Designing a minibinder for the PH domain of human Rho GTPase-activating protein 9

Target sequence: EVEKSGLLNMTKIAQGGRKLRKNWGPSWVVLTGNSLVFYREPPPTAPSSGWGPAGSRPESSVDLRGAALAHGRHLSSRRNVLHIRTIPGHEFLLQSDHETELRAWHRALRTVIE

Starting binder sequence: MLTIKEILRRQHFILDEFNELVQEVKDEAKEEGSEELKELYRILDSISDRLFKEQEYLAEKFGYGDTSIGNIYYKPDYDE

A model of the two together, with the target as the first chain:
């Protein structure tokens, strides 16, 4: 069941431990079970009846079991940034211009990861 | 006193801001369809890539090359 979803800015900063240069972009992010699923397209204006956001295929997903979560202000000049590192060493940043939205994401992610 | 750690931290954020500009130029070039901006983006992107690689080298050389939560930058509550 979906715990939270919404539009965030996202960039990968590591892939399997290999550092990557930031490439920020918007993503529709879905937190479901122990997974974070990323969609390329923005959400529909109304709830979809039988598909993920607008019936889109997910761009990628990550398993949050055993992941580490922290604020990312030491890793980015942007405001309101979260840093997630998965067990395989994939790392990414999630960012919102809306502080309250990112705080809500922080709480939801912390609940799932802890 | 200005430490190596502080120098590298400041460098990291300066280069992060430069990369933000590069991404803005990329987006503007696509939006406007400007060949001049596309050329500028290619140059800036190349510069940013080289600077990223050199920043990584410098950080590794001086022992600060880890972006992992579990390293010297990790704290349970960064909001303090």
């Amino acid at each position: 069941e979906v715990e939270k979803s919404g539009l965030l800015n996202m960039t990968k900063i590591a892939q399997g431990g290999r550092k990557l240069r930031k490439n920020w972009g918007p993503s529709w992010v879905v937190l479901t079970g122990n997974s974070l699923v990323f969609y390329r397209e923005p959400p529909p204006t109304a709830p979809s009846s039988g598909w993920g956001p607008a019936g889109s295929r997910p761009e990628s997903s990550v398993d949050l079991r055993g992941a580490a979560l922290a604020h990312g202000r030491h890793l980015s000049s942007r405001r309101n940034v979260l840093h997630i590192r998965t067990i395989p060493g994939h790392e990414f940043l999630l960012q919102s211009d809306h502080e309250t939205e990112l705080r809500a994401w922080h709480r939801a992610l912390r609940t799932v990861i802890e | 006193m200005l430490t190596i750690k502080e120098i590298l931290r400041r460098q990291h954020f300066i280069l992060d801001e430069f990369n933000e500009l590069v991404q803005e130029v990329k987006d503007e070039a696509k939006e406007e369809g400007s060949e001049e901006l596309k050329e500028l983006y290619r140059i800036l992107d190349s510069i940013s890539d080289r600077l990223f690689k050199e920043q990584e080298y410098l950080a590794e050389k001086f022992g600060y090359g880890d972006t992992s939560i579990g390293n010297i930058y990790y704290k349970p509550d960064y909001d303090e």

All structures and outcomes here are predictions from modeled complexes, not measurements.

What happens if the starting binder takes N19->Y, E20->L, K26->H and F52->W? It comes out inferior by the score. Binder N19 and F52 give up target R21, and E20's salt bridge to target R78 goes too. The binder settles elsewhere, with Y19, L20 and W52 against a patch including target H71 and H106. We keep the start as the working design.

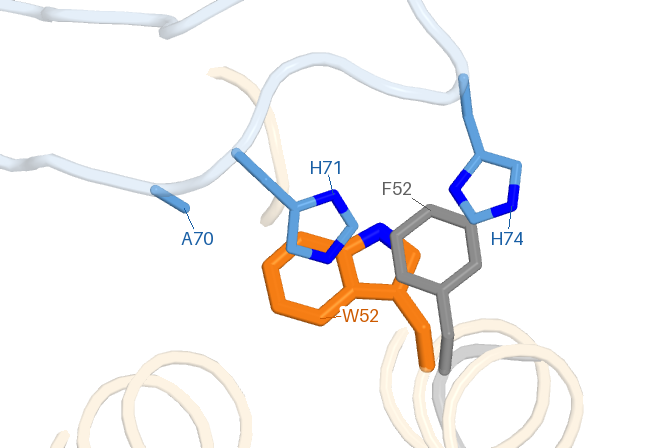
F52->W near target A70, H71 and H74, overlaid on the new pose, with the old side chain gray, the new orange and target residues blue. Each close-up shows one of several predicted models, with close polar atoms joined by dashes; some don't hold up in repeat predictions, and the text doesn't count them.

How about H12->F with D79->E? This pair is superior by the score and becomes the working design. Where histidine only grazed the target, F12 in the first helix rests against target L75, a natural hydrophobic partner. Position 79 makes no lasting contact either way, so F12 is the likelier cause, though neither change is tested alone.

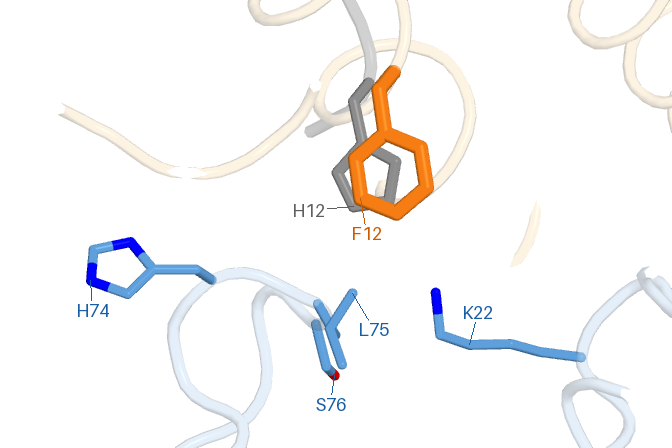
H12->F beside target K22, H74, L75 and S76.

Where do N19->Q, D49->Q, I69->Y and Y74->L take us? To a design far inferior by the score. Q19 loses its hydrogen bonds to target R21 and K22, and neutral Q49 cannot keep the salt bridge to R21. Y69 moves from target L75 and E91 to H83, L74 leaves target H74, and even the binder's unchanged F52 loses its packing.

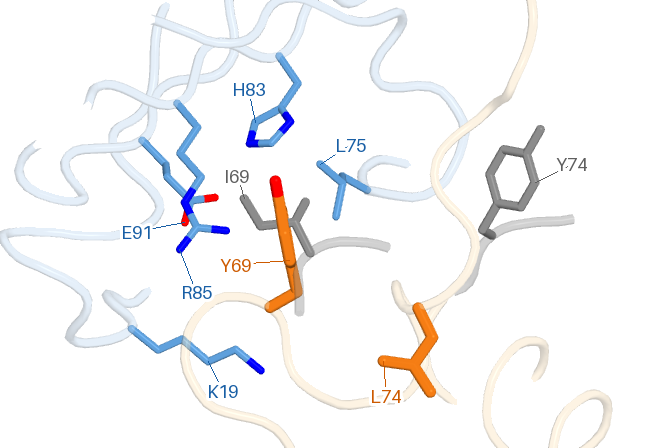
I69->Y and Y74->L near target L75, H83 and E91, overlaid on the new pose.

Suppose we try F12->H, S48->Y, K61->E and I69->T? By the score, the result is far inferior. The pose shifts, and H12 and T69 only brush target L75, probably being too polar to cover it well. Y48 lies against target R21 without serine's hydrogen bond, while position 61 stays clear of the interface.

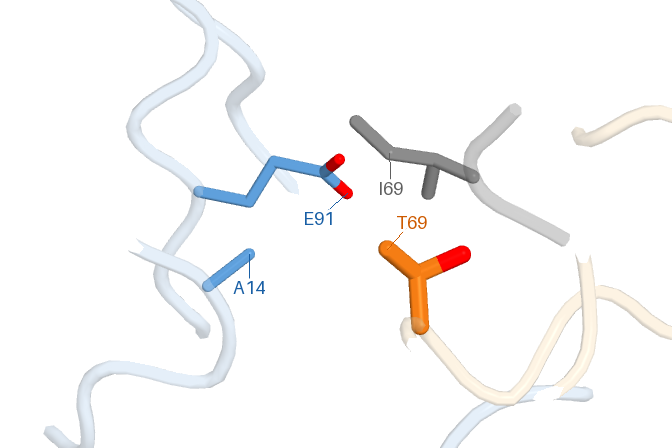
I69->T near target A14 and E91, overlaid on the new pose.

What does a round of E20->D and G65->Y bring? An inferior design, by the score. Binder E20 reached target W24 and R78, whereas aspartate, one carbon shorter, hydrogen-bonds to target S77. Y65 finds no stable partner, and in the shifted pose binder N19 and D49 lose their bonds to target R21.

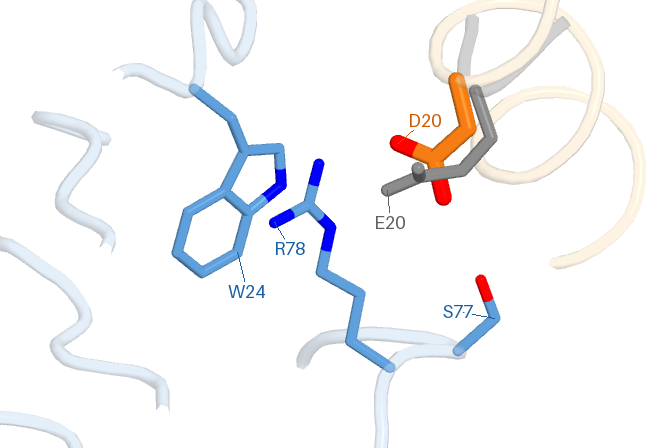
E20->D with target W24, S77 and R78.

And if E20->D comes with F12->H? The variant is far inferior by the score. D20 hardly reaches target S77, so nothing replaces the bonds to W24 and R78, and H12 no longer covers target L75. Binder E56 also loses its salt bridge to target K19.

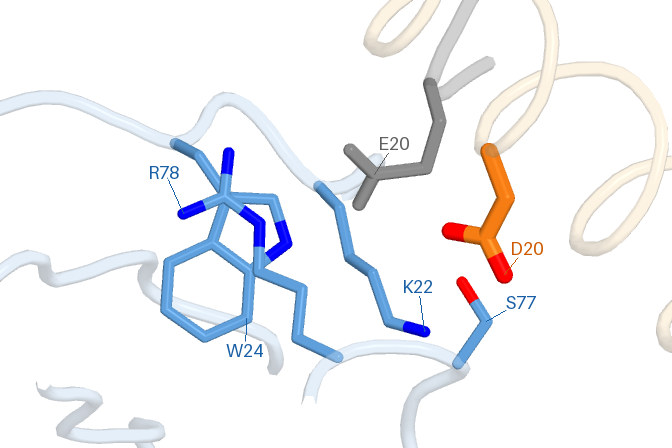
E20->D with target K22, W24, S77 and R78.

How do F13->Q, D16->Y, E20->W and I69->R fare? They prove far inferior by the score, and the model cannot place the binder reliably. Two acids that paired with target K22 and R78 become aromatics, and two nonpolar packing residues turn polar. Lost charge pairing is a plausible cause, but there are no new contacts to check.

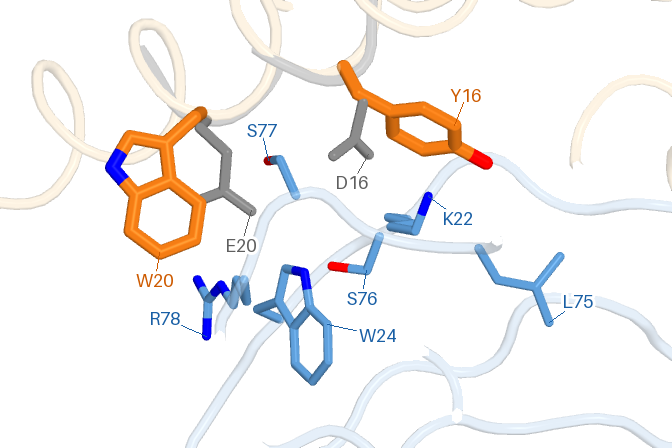
D16->Y and E20->W laid onto the earlier pose, near target K22, S77 and R78.

What would you expect from F13->H, E20->D, E56->R and G65->S? The score marks the set as inferior. H13 lets go of target H74 and S76, and S65 has no lasting contact. As the pose shifts, D20 finds target K22 and S77, but R56 trades a salt bridge with target K19 for a place near R18, where like charges probably repel.

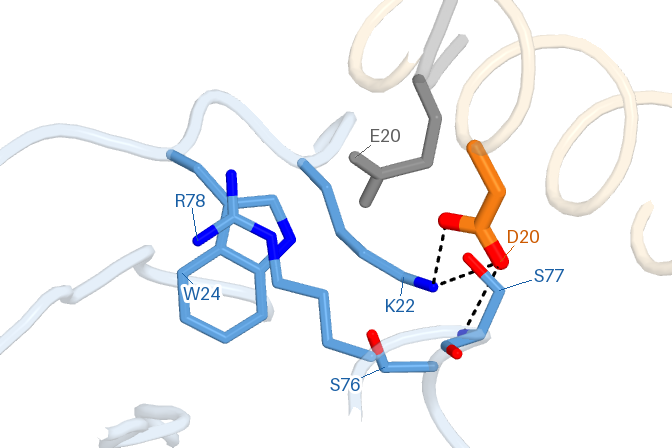
E20->D with target K22, S77 and R78.

Do E17->T and Y74->I make a difference? Hardly: the variant is about level by the score, and the working design stays. T17 loses the hydrogen bond to target S77, I74 leaves target H74, and binder E56's salt bridge to target K19 goes. These contacts seem dispensable in this pose.

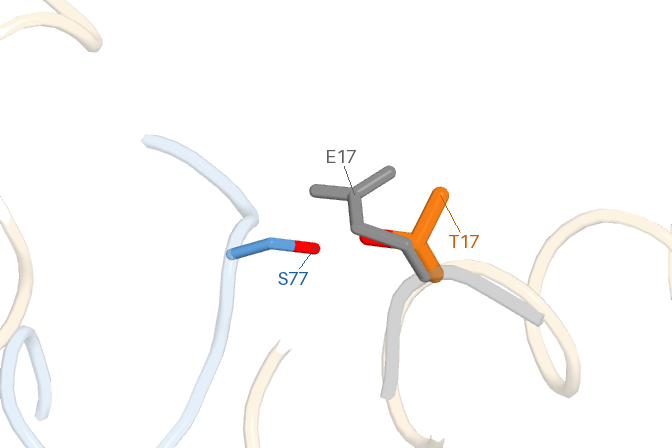
E17->T beside target S77.

What comes of L8->F, D16->S, E20->D and I69->V? The design is far inferior by the score, with no trustworthy pose. Position 8 had no regular contact, but the other three changes shorten or shrink interface residues. Serine also removes the charge that paired binder D16 with target K22, which may contribute.

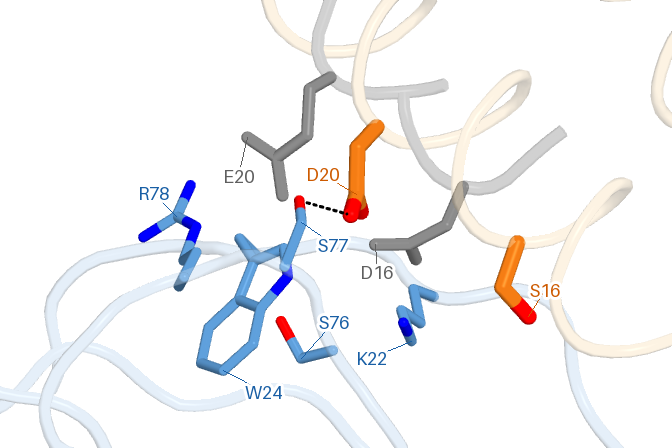
E20->D and D16->S near target K22, S77 and R78.

Now what of D16->Q, E17->Q, N19->E and S48->N? By the score they are far inferior, and the binder's placement is uncertain. All four original residues made hydrogen bonds, D16 and E17 to target S77, and N19 and S48 to target R21. Adding an acid at 19 does not rescue the set, perhaps because position matters as much as charge.

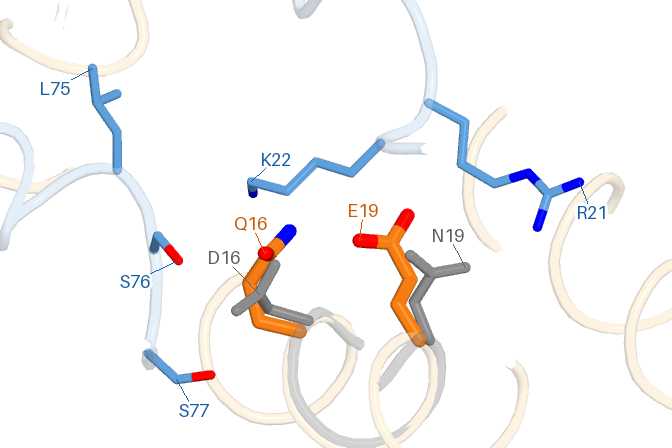
D16->Q and N19->E laid onto the earlier pose, near target R21, K22 and S77.

What if we combine E20->D, S48->D, G65->Y and D66->E? The combination is superior by the score and becomes the working design. D48 in the second helix upgrades a hydrogen bond with target R21 to a salt bridge, and E66, on a strand, reaches target K19 where aspartate did not. In the shifted pose, D20 bonds to target K22 and S77, Y65 hydrogen-bonds to the backbone of target G17, and binder F12 moves from target L75 to K19.

E20->D and G65->Y were inferior as a pair on this same background. The difference therefore lies with S48->D, D66->E or both, probably because they complement the target's basic loop.

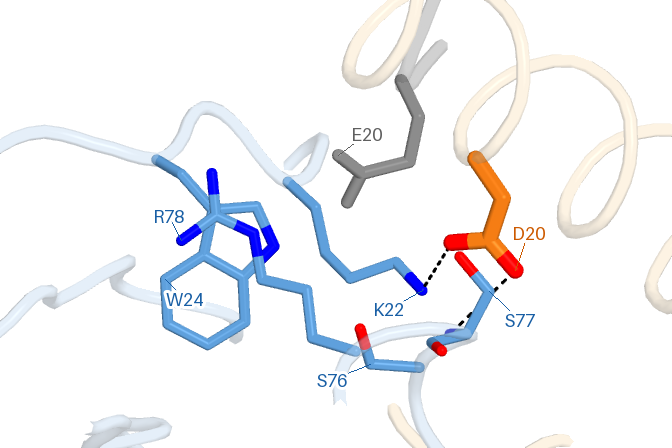
E20->D with target K22, S76, S77 and R78.

From here, what do N19->D, D45->K, E66->D and S68->D do? They leave the design far inferior by the score, without a dependable pose. Lysine replaces an acid that paired with target R21, and D68 puts an acid where serine bonded to target E91. Both invite repulsion. Shortening E66 may also cost its reach to target K19, and D19 alters a contact with target K22.

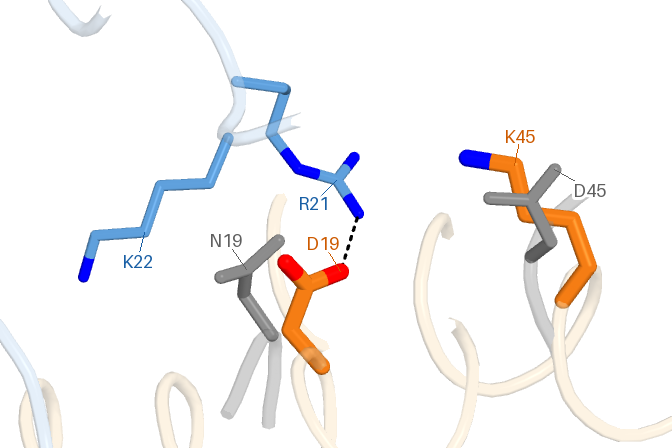
N19->D and D45->K near target R21 and K22.

How do two leucines, K26->L and D45->L, compare? Far inferior, by the score. Binder K26 hydrogen-bonded to target N23 and the backbone of W24, and D45 paired with target R21. A leucine side chain can do neither job. Binder D20 and D27 also lose their salt bridges, to target K22 and R78.

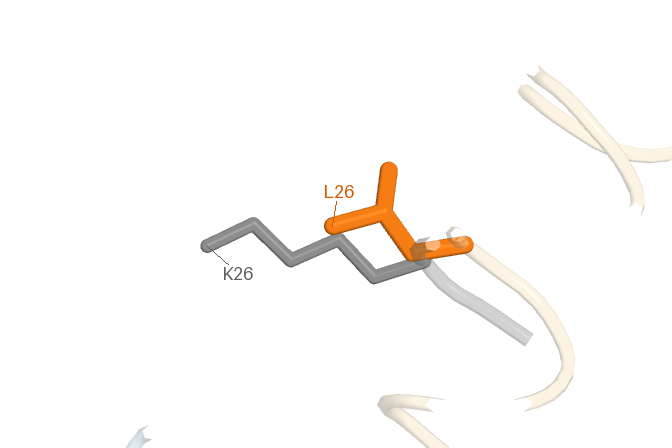
K26->L overlaid on the new pose, with no target residue close enough to draw.

What about D48->E with F52->E? The score finds this far inferior, and no convincing pose emerges. Binder F52 lay across target K19, L20 and R21, and glutamate is presumably a poor substitute for that broad nonpolar face. E48 keeps its charge, but its extra length might suit R21 less well.

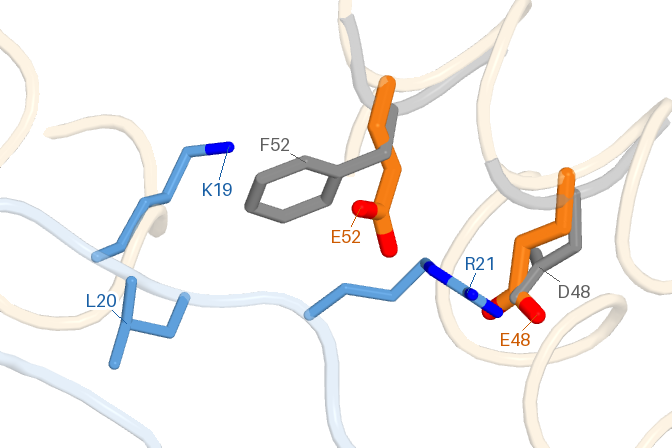
F52->E and D48->E laid onto the earlier pose, near target K19, L20 and R21.

Where does D20->G with K26->L land? It is far inferior by the score, and the model is unsure where the binder sits. Glycine removes the side chain that held target K22 and S77 and may loosen the helix, while leucine cannot supply lysine's hydrogen bonds to target N23 and W24.

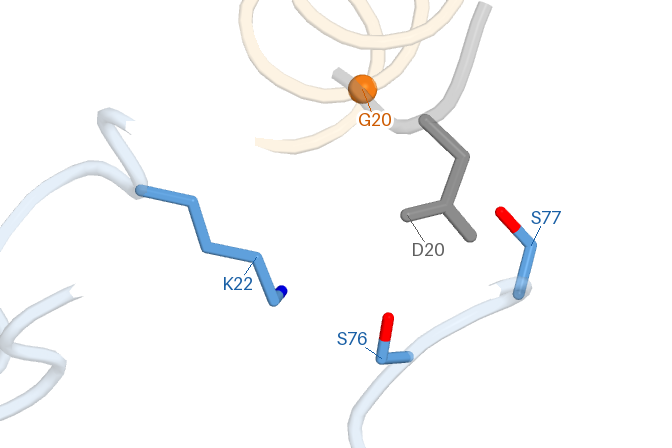
D20->G near target K22, S76 and S77.

And K26->E together with D48->L? This round gives a far inferior design by the score. L48 still leans on target R21 but has no salt bridge, and E26 leaves target N23 and W24. The pose shifts and binder F13 regains target H74, apparently too little to compensate.

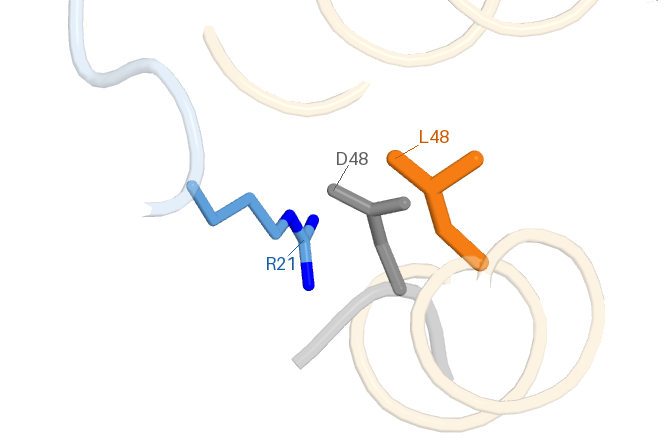
D48->L beside target R21.

What follows from N19->Y and E56->Q? A variant far inferior by the score, whose pose cannot be trusted. Binder N19 fitted against target K22 and bonded to its backbone, where tyrosine may be too bulky. Q56 lacks the charge that paired with target R18. Either could be responsible.

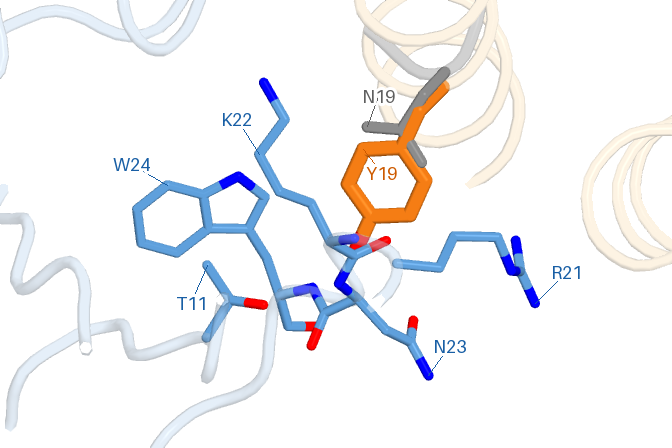
N19->Y laid onto the earlier pose, near target R21, K22 and N23.

What do we get from D16->Y, D49->Y, F52->Y and T67->Y? By the score, a far inferior design. Y16 and Y49 still touch target K22 and R21, but without the salt bridges. Y52 keeps much of its packing, and Y67 makes no lasting contact. The shift in pose also detaches binder Y65 and E66 from target G17 and K19. Aromatic contact seems not to repay the lost charge pairs.

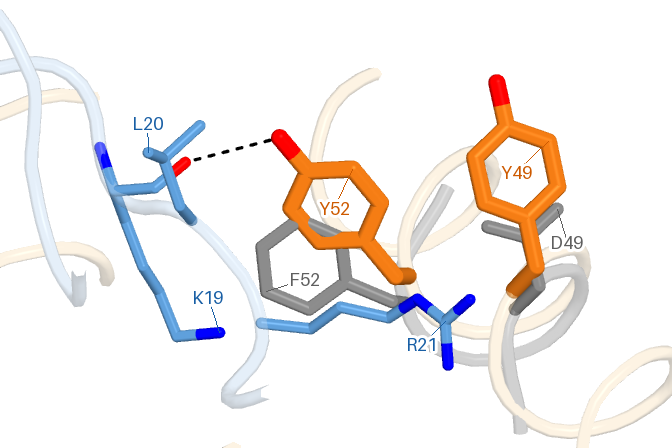
F52->Y and D49->Y with target K19, L20 and R21.

The best design overall thus carries H12->F, E20->D, S48->D, G65->Y, D66->E and D79->E. It is far superior to the start by the score, and its interface is predicted with confidence.

Final binder sequence: MLTIKEILRRQFFILDEFNDLVQEVKDEAKEEGSEELKELYRILDSIDDRLFKEQEYLAEKFGYYETSIGNIYYKPDYEE

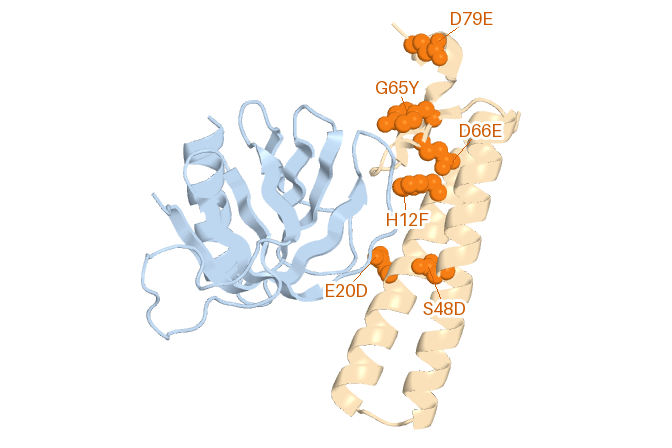
The final complex, with the target pale blue, the binder pale orange and side chains that differ from the start as orange spheres.

So what does this target want? The predictions favor well-placed acids around its basic loops: binder D45, D48 and D49 at target R21, D16 and D20 at K22, E56 at R18, E66 at K19 and D27 at R78. Aspartate at 20 is favored only in the company of D48, Y65 and E66.

They also favor nonpolar packing, from binder F52 across target K19 to R21, F12 on K19 and I69 on L75. Hydrogen bonds complete the interface, from binder N19, Q23 and K26 to the target's K22 to W24 stretch, from Y65 to target G17 and from S68 to target E91.

The models disfavor neutralizing or reversing those acids, putting bulky rings at binder 16, 19 or 20, making 12, 52 or 69 polar, and replacing K26. Since every round combines changes, these lessons about individual positions remain inferences.